Student: The target is DNA mismatch repair protein MutT, with this sequence: MAPTKACAIVLRQRDNATELLVFRHPLAGIQIVKGKIERGESSQAAALRELWEEAGIRATRVTADLGTWASPYEAQVWALHVCEVTGELPDTWTHRTADDGGLDFEFFWHPLPNAPTAEWHPVFAAAWRLLVARSPGPTAPASPAASSR

The starting minibinder is: SEEERKKRKREAEKIAEELMRMVRRGKVDEDEEDEEIDLVIQNIARILGVDFEKYKKKVFSVSDDSEERLEKLKKLIKEFQ

Co-folded model of the target and the binder:
């Protein structure tokens, strides 16, 4: 089914851990950046645009396609894209949206292997489970250095 | 606990009041308004510890407009024990 939403996934490495960019919505709890795919717009372009609009960050490109997902909200189909961001992002920041009367979204990083806290919106807690299942796992275990026999 | 329940109720009421302000200001696209309202209601249900899907079937009508859904939400929160 064709996606109607693009979900923008931003990852970083910090002290041997992969962390996922999330934000606290003042009314709806912790979420991942997501938005409508506009007419004539690819899901990749929508993901990059939503990062600018919702987080105030300029991403350069989509680096991985994690496929589509029929979300638990009315089976709305999301396209999930890993996005590369230029430069180093802060550990936390607040972005005030330009629309919707101006909401303050509080951005921070969630260690990807950790289960969502109770504050997560249920739709996005479900998305997290998908991300863990579809994200690239550890590299193959048969490294020559690891087998020193 | 009784104090945690009162805190959750107060939090839910505050969120519902702010949602009503947004809707009354007319700042949300009509199509996006329904989804945004639904996501906030789901979050309120989570805060209150209620099953949103069972509540939706028993309380809200498919014919309810945004204001009717918000009034029903306010009543739900007020009756929360």
């Amino acid at each position: 089914m064709a996606p109607t939403k693009a979900c923008a996934i931003v990852l970083r490495q910090r002290d041997n851990a992969t962390e996922l960019l999330v934000f606290r919505h003042p009314l709806a709890g912790i979420q991942i950046v997501k938005g409508k795919i506009e007419r004539g717009e690819s899901s990749q372009a929508a993901a990059l645009r939503e990062l600018w609009e919702e987080a105030g960050i300029r991403a350069t490109r989509v680096t991985a396609d994690l496929g589509t997902w029929a979300s638990p909200y009315e089976a709305q189909v999301w396209a999930l894209h890993v996005c590369e961001v230029t430069g180093e992002l802060p550990d936390t920041w607040t972005h005030r949206t330009a629309d919707d009367g101006g909401l303050d979204f509080e951005f921070f990083w969630h260690p990807l292997p950790n289960a969502p806290t109770a504050e997560w919106h249920p739709v996005f807690a479900a998305a997290w489970r998908l991300l863990v299942a579809r994200s690239p796992g550890p590299t193959a275990p048969a490294s020559p250095a690891a087998s020193s026999r | 606990s009784e104090e945690e329940r009162k805190k959750r109720k107060r939090e839910a009421e505050k969120i519902a009041e702010e949602l009503m302000r947004m809707v009354r200001r007319g700042k949300v696209d009509e199509d996006e308004e329904d989804e945004e309202i639904d996501l906030v209601i789901q979050n309120i249900a989570r805060i209150l510890g209620v099953d949103f899907e069972k509540y939706k079937k028993k309380v809200f009508s498919v014919s309810d407009d945004s204001e009717e859904r918000l009034e029903k939400l306010k009543k739900l929160i007020k009756e929360f024990q």

Tutor: All structures and binding effects here are computed predictions, with no experimental measurements behind them.

Student: What happens with arginine in place of the binder's Glu35 and threonine in place of Lys56? Glu35 forms salt bridges with target Lys5 and Lys34, rests against Tyr73 and hydrogen-bonds to Gln76. Lys56 grazes target Glu74.

Tutor: Computed binding goes down. Arg35 only brushes target Tyr73, and Thr56 makes no lasting contact. Losing the acid's pairing with the target lysines probably hurts, though neither mutation is isolated.

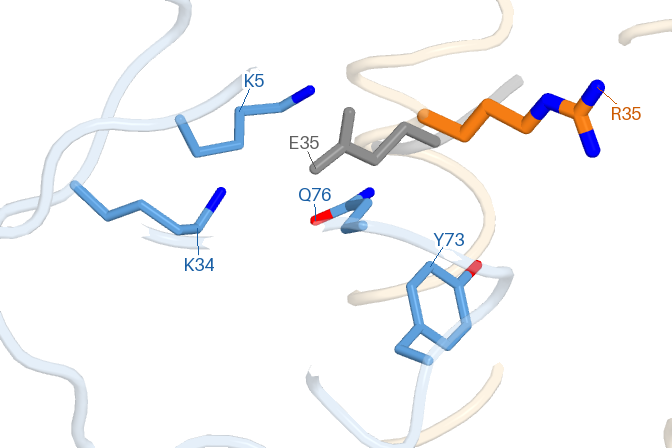
Arginine (orange) in place of Glu35 (gray), with target Lys5, Lys34, Tyr73 and Gln76 in blue. In every panel, a dashed line is a polar contact in that particular model; the description keeps to bonds found in a majority of the models.

Student: How about leucine in place of Glu18 and glutamine in place of Asn43? Glu18 lies against target Leu27, while Asn43 hydrogen-bonds to that leucine's backbone and touches target Ala28.

Tutor: This design comes out far behind in the prediction. Leu18 still meets target Leu27, but Gln43 loses the hydrogen bond, and binder Arg46 lets go of target Ala118. Glutamine may be too long to position its amide as asparagine does.

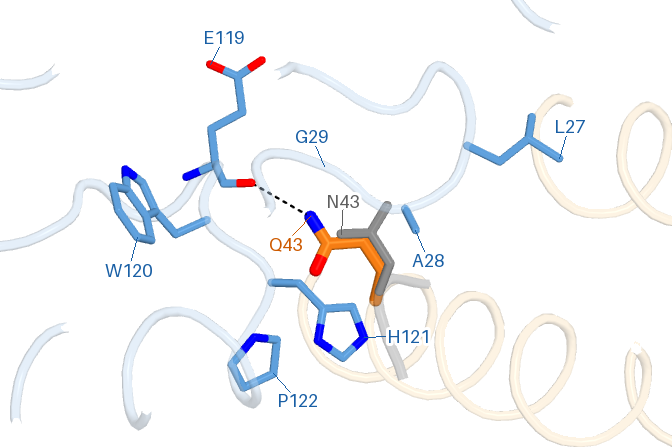
Glutamine in place of Asn43, near target Leu27, Ala28 and His121.

Student: And isoleucine in place of Met22, with glutamine in place of Lys27? Met22 touches target Leu103, and Lys27 lies along target Asp100 and Gly101.

Tutor: Computed binding hardly moves, so the starting design remains the incumbent. Ile22 now meets target Asp100, and Gln27 makes a hydrogen bond with it, backbone to backbone. The exchange appears roughly even.

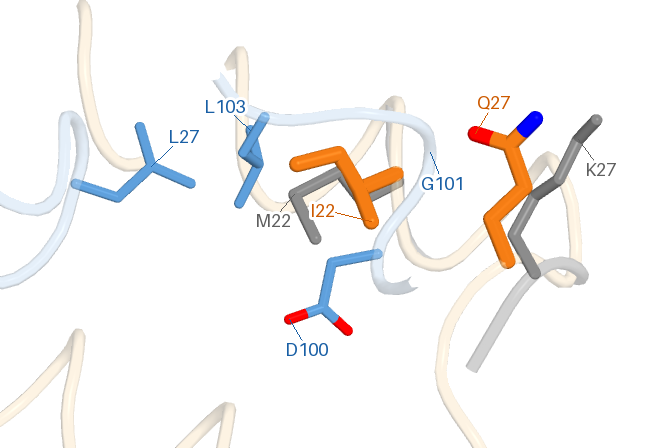
Isoleucine in place of Met22 and glutamine in place of Lys27, near target Asp100, Gly101 and Leu103.

Student: What about glutamate in place of Lys27, beside target Asp100, with glutamine in place of Asn43, the partner of target Leu27's backbone?

Tutor: The pair is predicted to weaken binding greatly. No reliable binding arrangement emerges, so new contacts cannot be read. Repulsion from target Asp100 is conceivable, but Gln43 is the mutation shared with the earlier steep decline.

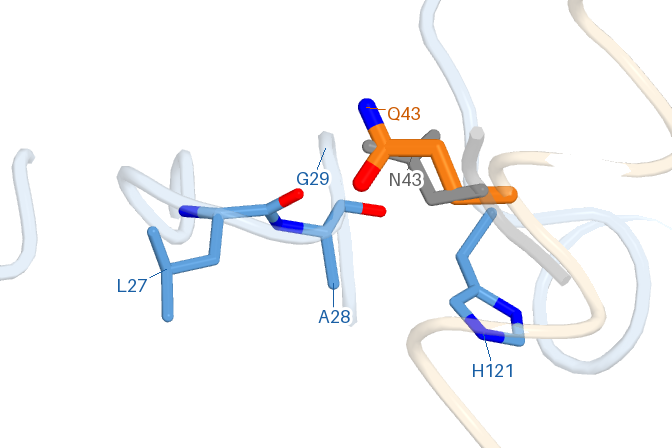
Glutamine in place of Asn43, with target Leu27, Ala28, Gly29 and His121.

Student: Suppose the binder has methionine in place of Lys72 and glutamate in place of Lys78. Neither lysine has a lasting target contact.

Tutor: Computed binding goes down. The new residues also stay off the target, while binder Asp38 loses its hydrogen bond to target Tyr73. Contacts at the mutated positions do not explain this result.

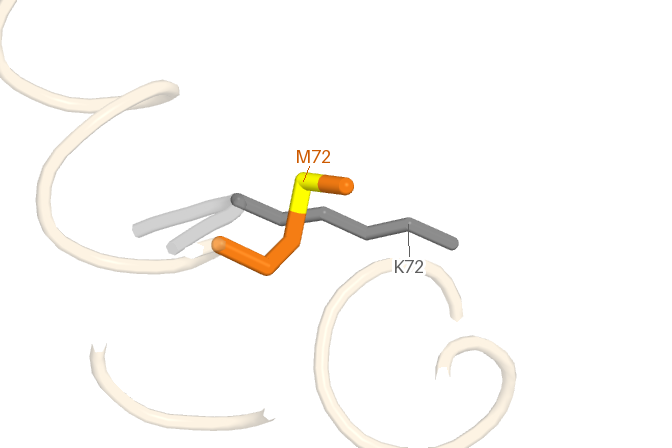
Methionine in place of Lys72, with no target residue near enough to draw.

Student: What follows from isoleucine in place of Glu35 and methionine in place of Glu36? Glu35 engages target Lys5, Lys34, Tyr73 and Gln76, while Glu36 sits near the similarly charged target Asp100.

Tutor: These mutations are predicted to strengthen binding, and both enter the incumbent. Ile35 rests on target Tyr73, and Met36 skims target His25. Some polar contacts disappear, but binder Asp29 and Asp31 gain salt bridges to target Lys36, and binder Asp38 hydrogen-bonds to target His121. Relief of repulsion and a resettled helix plausibly outweigh the losses, though neither mutation can take sole credit.

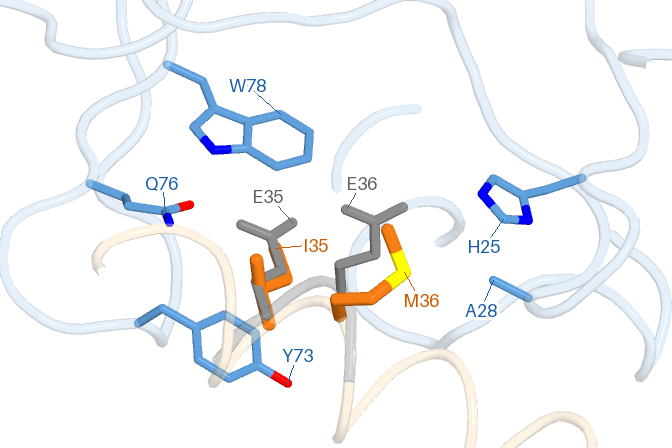
Isoleucine in place of Glu35 and methionine in place of Glu36, with the old binder overlaid on the new pose, near target His25 and Tyr73.

Student: How does tryptophan in place of Glu18 fare with glutamate in place of Asp38? Glu18 touches target Leu27, and Asp38 engages target Tyr73 and His121.

Tutor: Computed binding goes down sharply. Trp18 spreads across target His25, Leu27 and Leu103, and Glu38 hydrogen-bonds to target Tyr73 and His121. Yet the salt bridges to target Lys36 give way to others. The larger side chains may shift the binder, so added contacts need not mean a better fit.

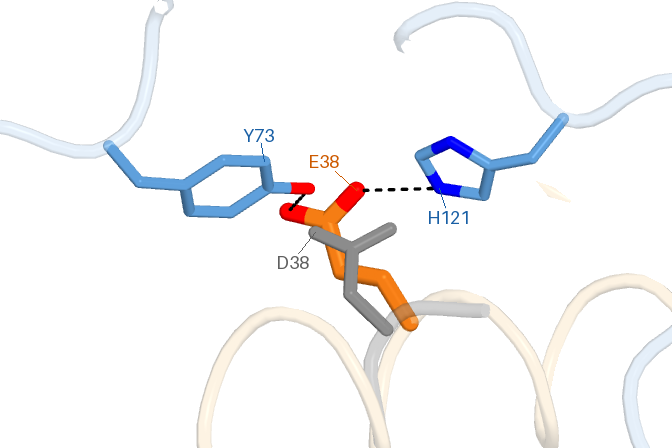
Glutamate in place of Asp38, beside target Tyr73 and His121.

Student: And histidine in place of Lys27, which touches target Asp100, with leucine in place of Asp38, which meets target Tyr73 and His121?

Tutor: The prediction puts this design far behind, without a dependable pose. Leucine's side chain cannot supply aspartate's hydrogen bond, which is a possible cause, but there are no trustworthy contacts to check.

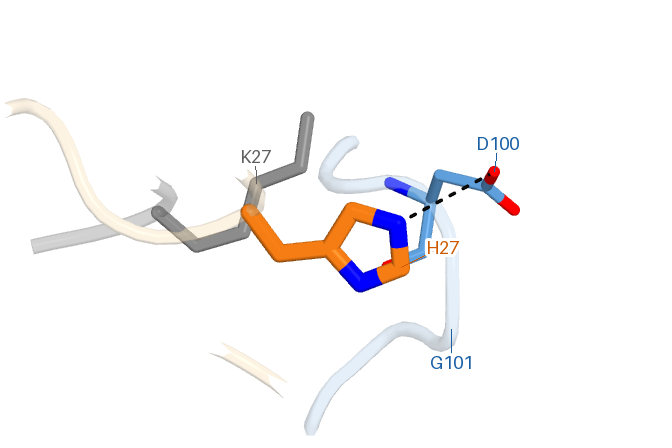
Histidine in place of Lys27, near target Asp100 and Gly101.

Student: What about glycine in place of Asp31 and glutamate in place of Lys56? Asp31 pairs with target Lys36, while Lys56 brushes target Tyr73.

Tutor: Together they are predicted to diminish binding greatly. Neither new residue keeps hold of the target. Glycine removes a salt bridge and may loosen the second helix, though Glu56 could contribute too.

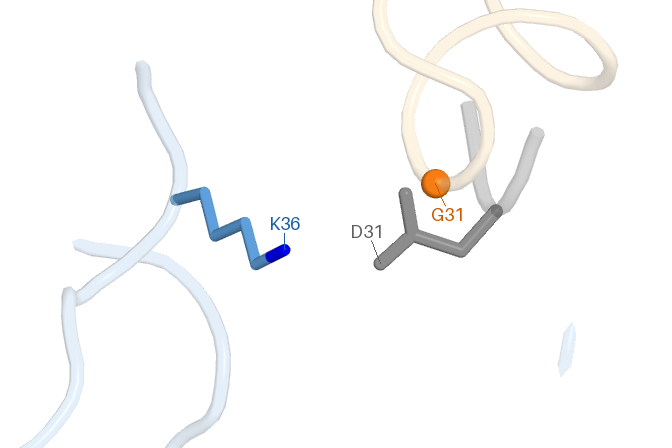
Glycine in place of Asp31, with target Lys36.

Student: Consider tyrosine in place of Lys27 and tyrosine in place of Phe52. The old residues touch target Asp100 and Pro122, respectively.

Tutor: Computed binding stays about level, and neither mutation is kept. Tyr27 lies against target Asp100 and Gly101. Tyr52 retains target Pro122 and hydrogen-bonds to target His121, but these contacts bring no evident net gain.

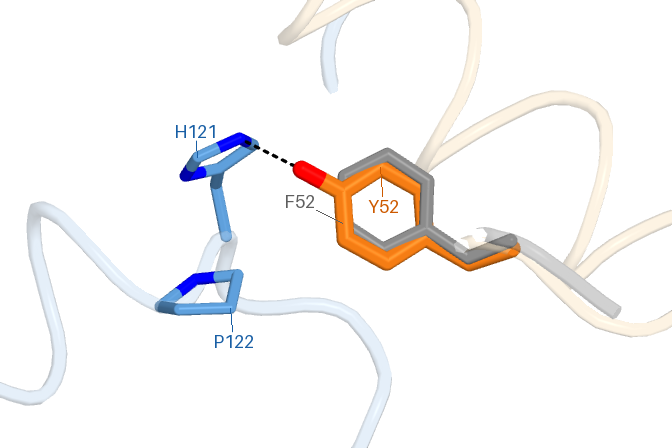
Tyrosine in place of Phe52, beside target His121 and Pro122.

Student: What of arginine in place of Lys27, next to target Asp100, and glycine in place of Asp38, against target Tyr73 and His121?

Tutor: There computed binding goes down steeply. Arg27 only skims target Asp99 and Gly101, while Gly38 grazes target Tyr73 and lacks the His121 bond. Losing Asp38 again looks costly, and glycine may also destabilize the helix.

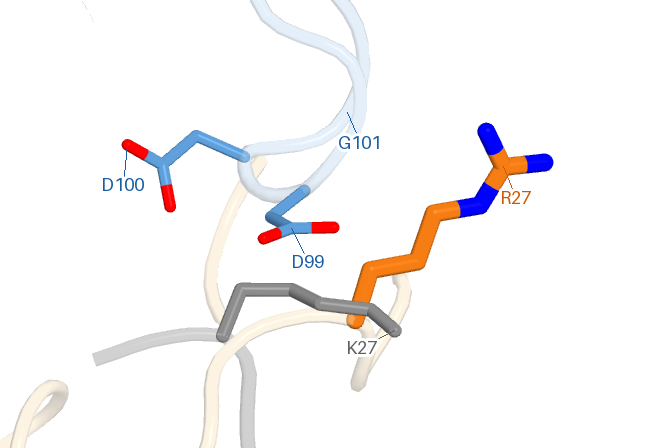
Arginine in place of Lys27, near target Asp99, Asp100 and Gly101.

Student: How about histidine in place of Gln42 and tyrosine in place of Phe52? Gln42 hydrogen-bonds to the backbone of target Ala118 and touches His121. Phe52 rests on target Pro122.

Tutor: This design comes out ahead in the prediction and becomes the incumbent. His42 sits against target His121 and Pro122, while Tyr52 hydrogen-bonds to His121. Since Tyr52 brings no gain alongside Tyr27, the packing of the His42 ring may be what matters, alone or together with the tyrosine.

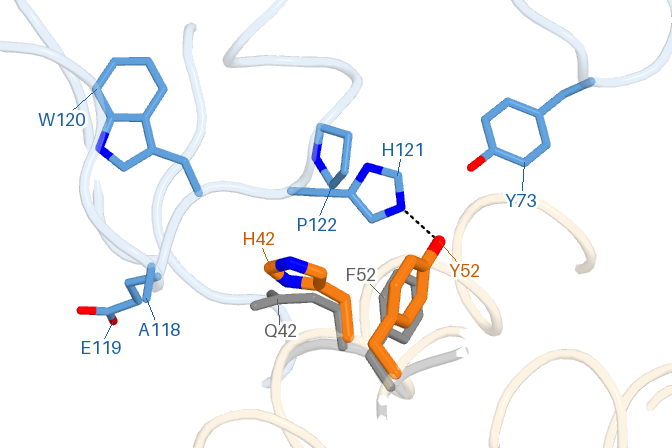
Histidine in place of Gln42 and tyrosine in place of Phe52, near target Ala118, His121 and Pro122.

Student: And isoleucine in place of Glu18, which touches target Leu27, with aspartate in place of Lys27, now only brushing target Asp100?

Tutor: Predicted binding is essentially unchanged, so the incumbent stays. Ile18 keeps the leucine contact, and Asp27 bonds through its backbone to that of target Asp100. An acid is thus tolerated here, which points further toward Gln43 as the trouble in the Glu27 design.

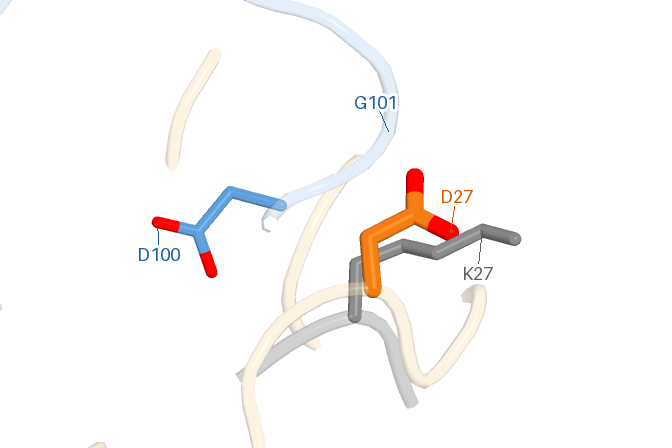
Aspartate in place of Lys27, beside target Asp100 and Gly101.

Student: What happens with leucine in place of Ile35 and tyrosine in place of Lys56? Both old residues touch target Tyr73, the lysine only faintly.

Tutor: The prediction is about even, and neither is carried forward. Leu35 leans on target Tyr73, while Tyr56 finds no steady partner. Leucine and isoleucine seem to cover that ring similarly.

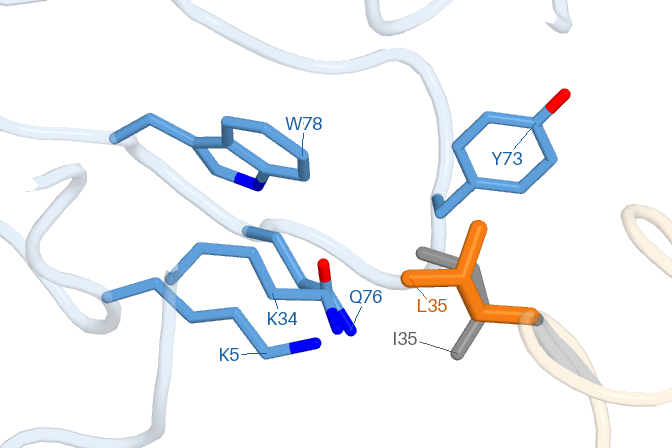
Leucine in place of Ile35, near target Tyr73, Gln76 and Trp78.

Student: Suppose there is glutamate in place of Asn43 and leucine in place of Tyr52. The old residues hydrogen-bond to the target's Leu27 backbone and His121, respectively.

Tutor: That is predicted to weaken binding. Glu43 still touches target Leu27 and Ala28, but both hydrogen bonds vanish, and Leu52 has no lasting contact. Either loss could matter. Like glutamine, glutamate may be too long for position 43.

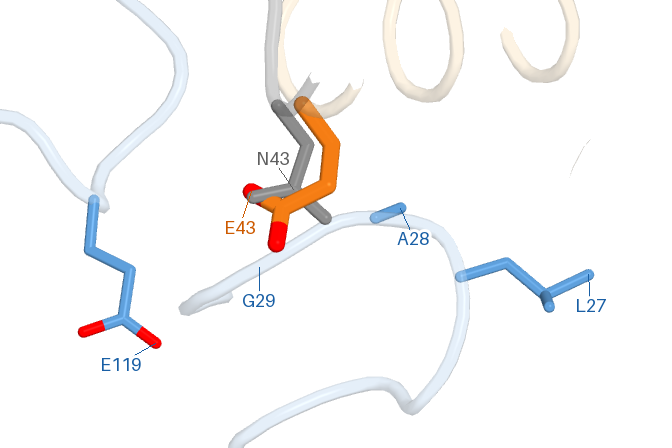
Glutamate in place of Asn43, with target Leu27, Ala28, Gly29 and Glu119.

Student: What about lysine in place of Glu18, against target Leu27, and isoleucine in place of Lys58, which has no steady target partner?

Tutor: Computed binding holds roughly steady, leaving the incumbent in place. Lys18 still touches target Leu27, and Ile58 stays clear. Position 18 probably makes its contact through side-chain carbons, with charge mattering little.

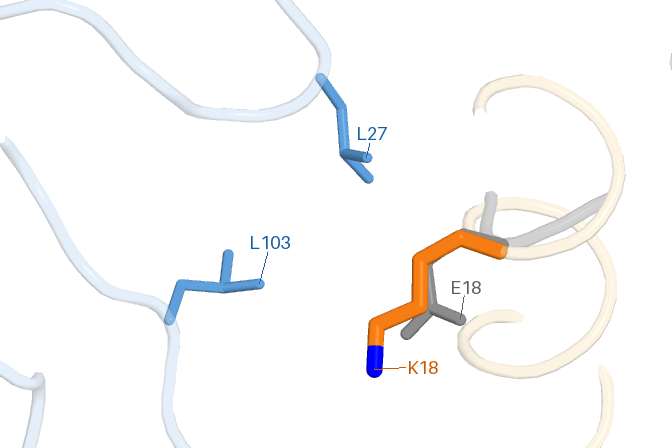
Lysine in place of Glu18, near target Leu27 and Leu103.

Student: And leucine in place of Asp38 with arginine in place of Tyr52? Both old residues hydrogen-bond to target His121, and Asp38 also bonds to target Tyr73.

Tutor: The design comes out behind in the prediction. Leu38 merely grazes target Glu74 and His121, and Arg52 skims target Tyr73 and Pro122. Binder His42 gains hydrogen bonds to the target backbone at Ala118 and Trp120, apparently too little compensation for those lost.

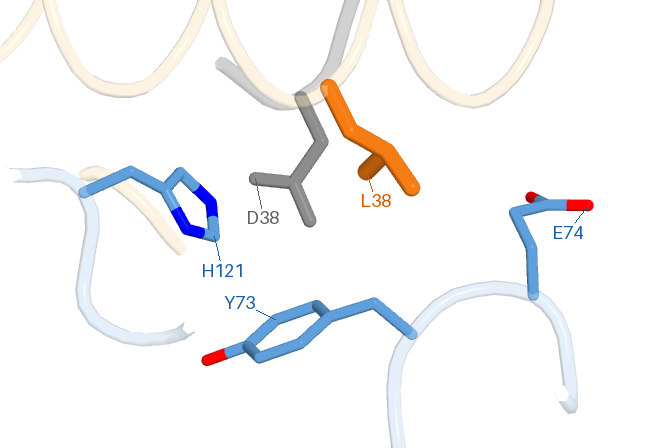
Leucine in place of Asp38, with target Tyr73, Glu74 and His121.

Student: How does arginine in place of Ile35 fare with methionine in place of Lys56? Ile35 rests on target Tyr73, which Lys56 brushes.

Tutor: Computed binding is about the same, and the incumbent stands. Arg35 forms a salt bridge with target Glu74 but nears the positive target Lys5, effects that may cancel. Met56 has no steady contact. The earlier decline with Arg35 involves a different background and the loss of a salt-bridging glutamate, which may explain the contrast.

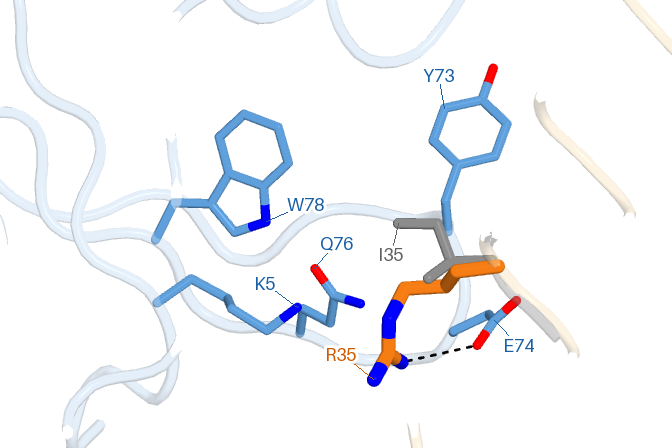
Arginine in place of Ile35, near target Lys5, Tyr73, Glu74 and Gln76.

Student: Which design is best overall?

Tutor: The one with isoleucine in place of Glu35, methionine in place of Glu36, histidine in place of Gln42 and tyrosine in place of Phe52. It comes out far ahead of the start in the prediction, with a confidently modelled interface. Its sequence is: SEEERKKRKREAEKIAEELMRMVRRGKVDEDEEDIMIDLVIHNIARILGVDYEKYKKKVFSVSDDSEERLEKLKKLIKEFQ

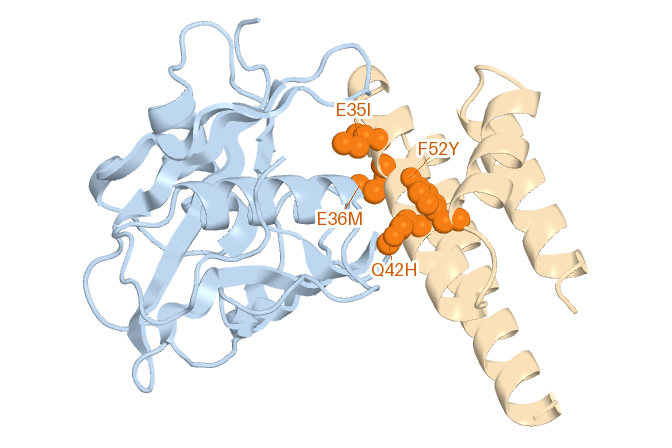
The whole final complex, with the target pale blue, the binder pale orange and side chains that differ from the start as orange spheres.

Student: So what does this target want from a binder?

Tutor: The predictions favor an interface carried mainly by the binder's second helix. Around target His121, they favor a short acid at binder position 38, histidine at 42 and, from the third helix, a hydrogen-bonding tyrosine at 52. Binder Asn43 suits the backbone of target Leu27, while the binder's nonpolar Ile15, Leu39 and Val40 cover the target's Leu27, Ala28 and Phe124.

Isoleucine or leucine at binder position 35 fits against target Tyr73, accompanied by an uncharged methionine at 36. The favored design also matches charges: binder Asp29 and Asp31 with target Lys36, binder Glu32 with target Lys5, and binder Arg46 with target Glu119. Binder positions 18, 27 and 56 accept several side chains without predicted gain.

The predictions disfavor lengthening Asn43, replacing Asp38 even with glutamate, and putting glycine at 31. Because the mutations come in pairs, each of these single-position preferences remains an inference.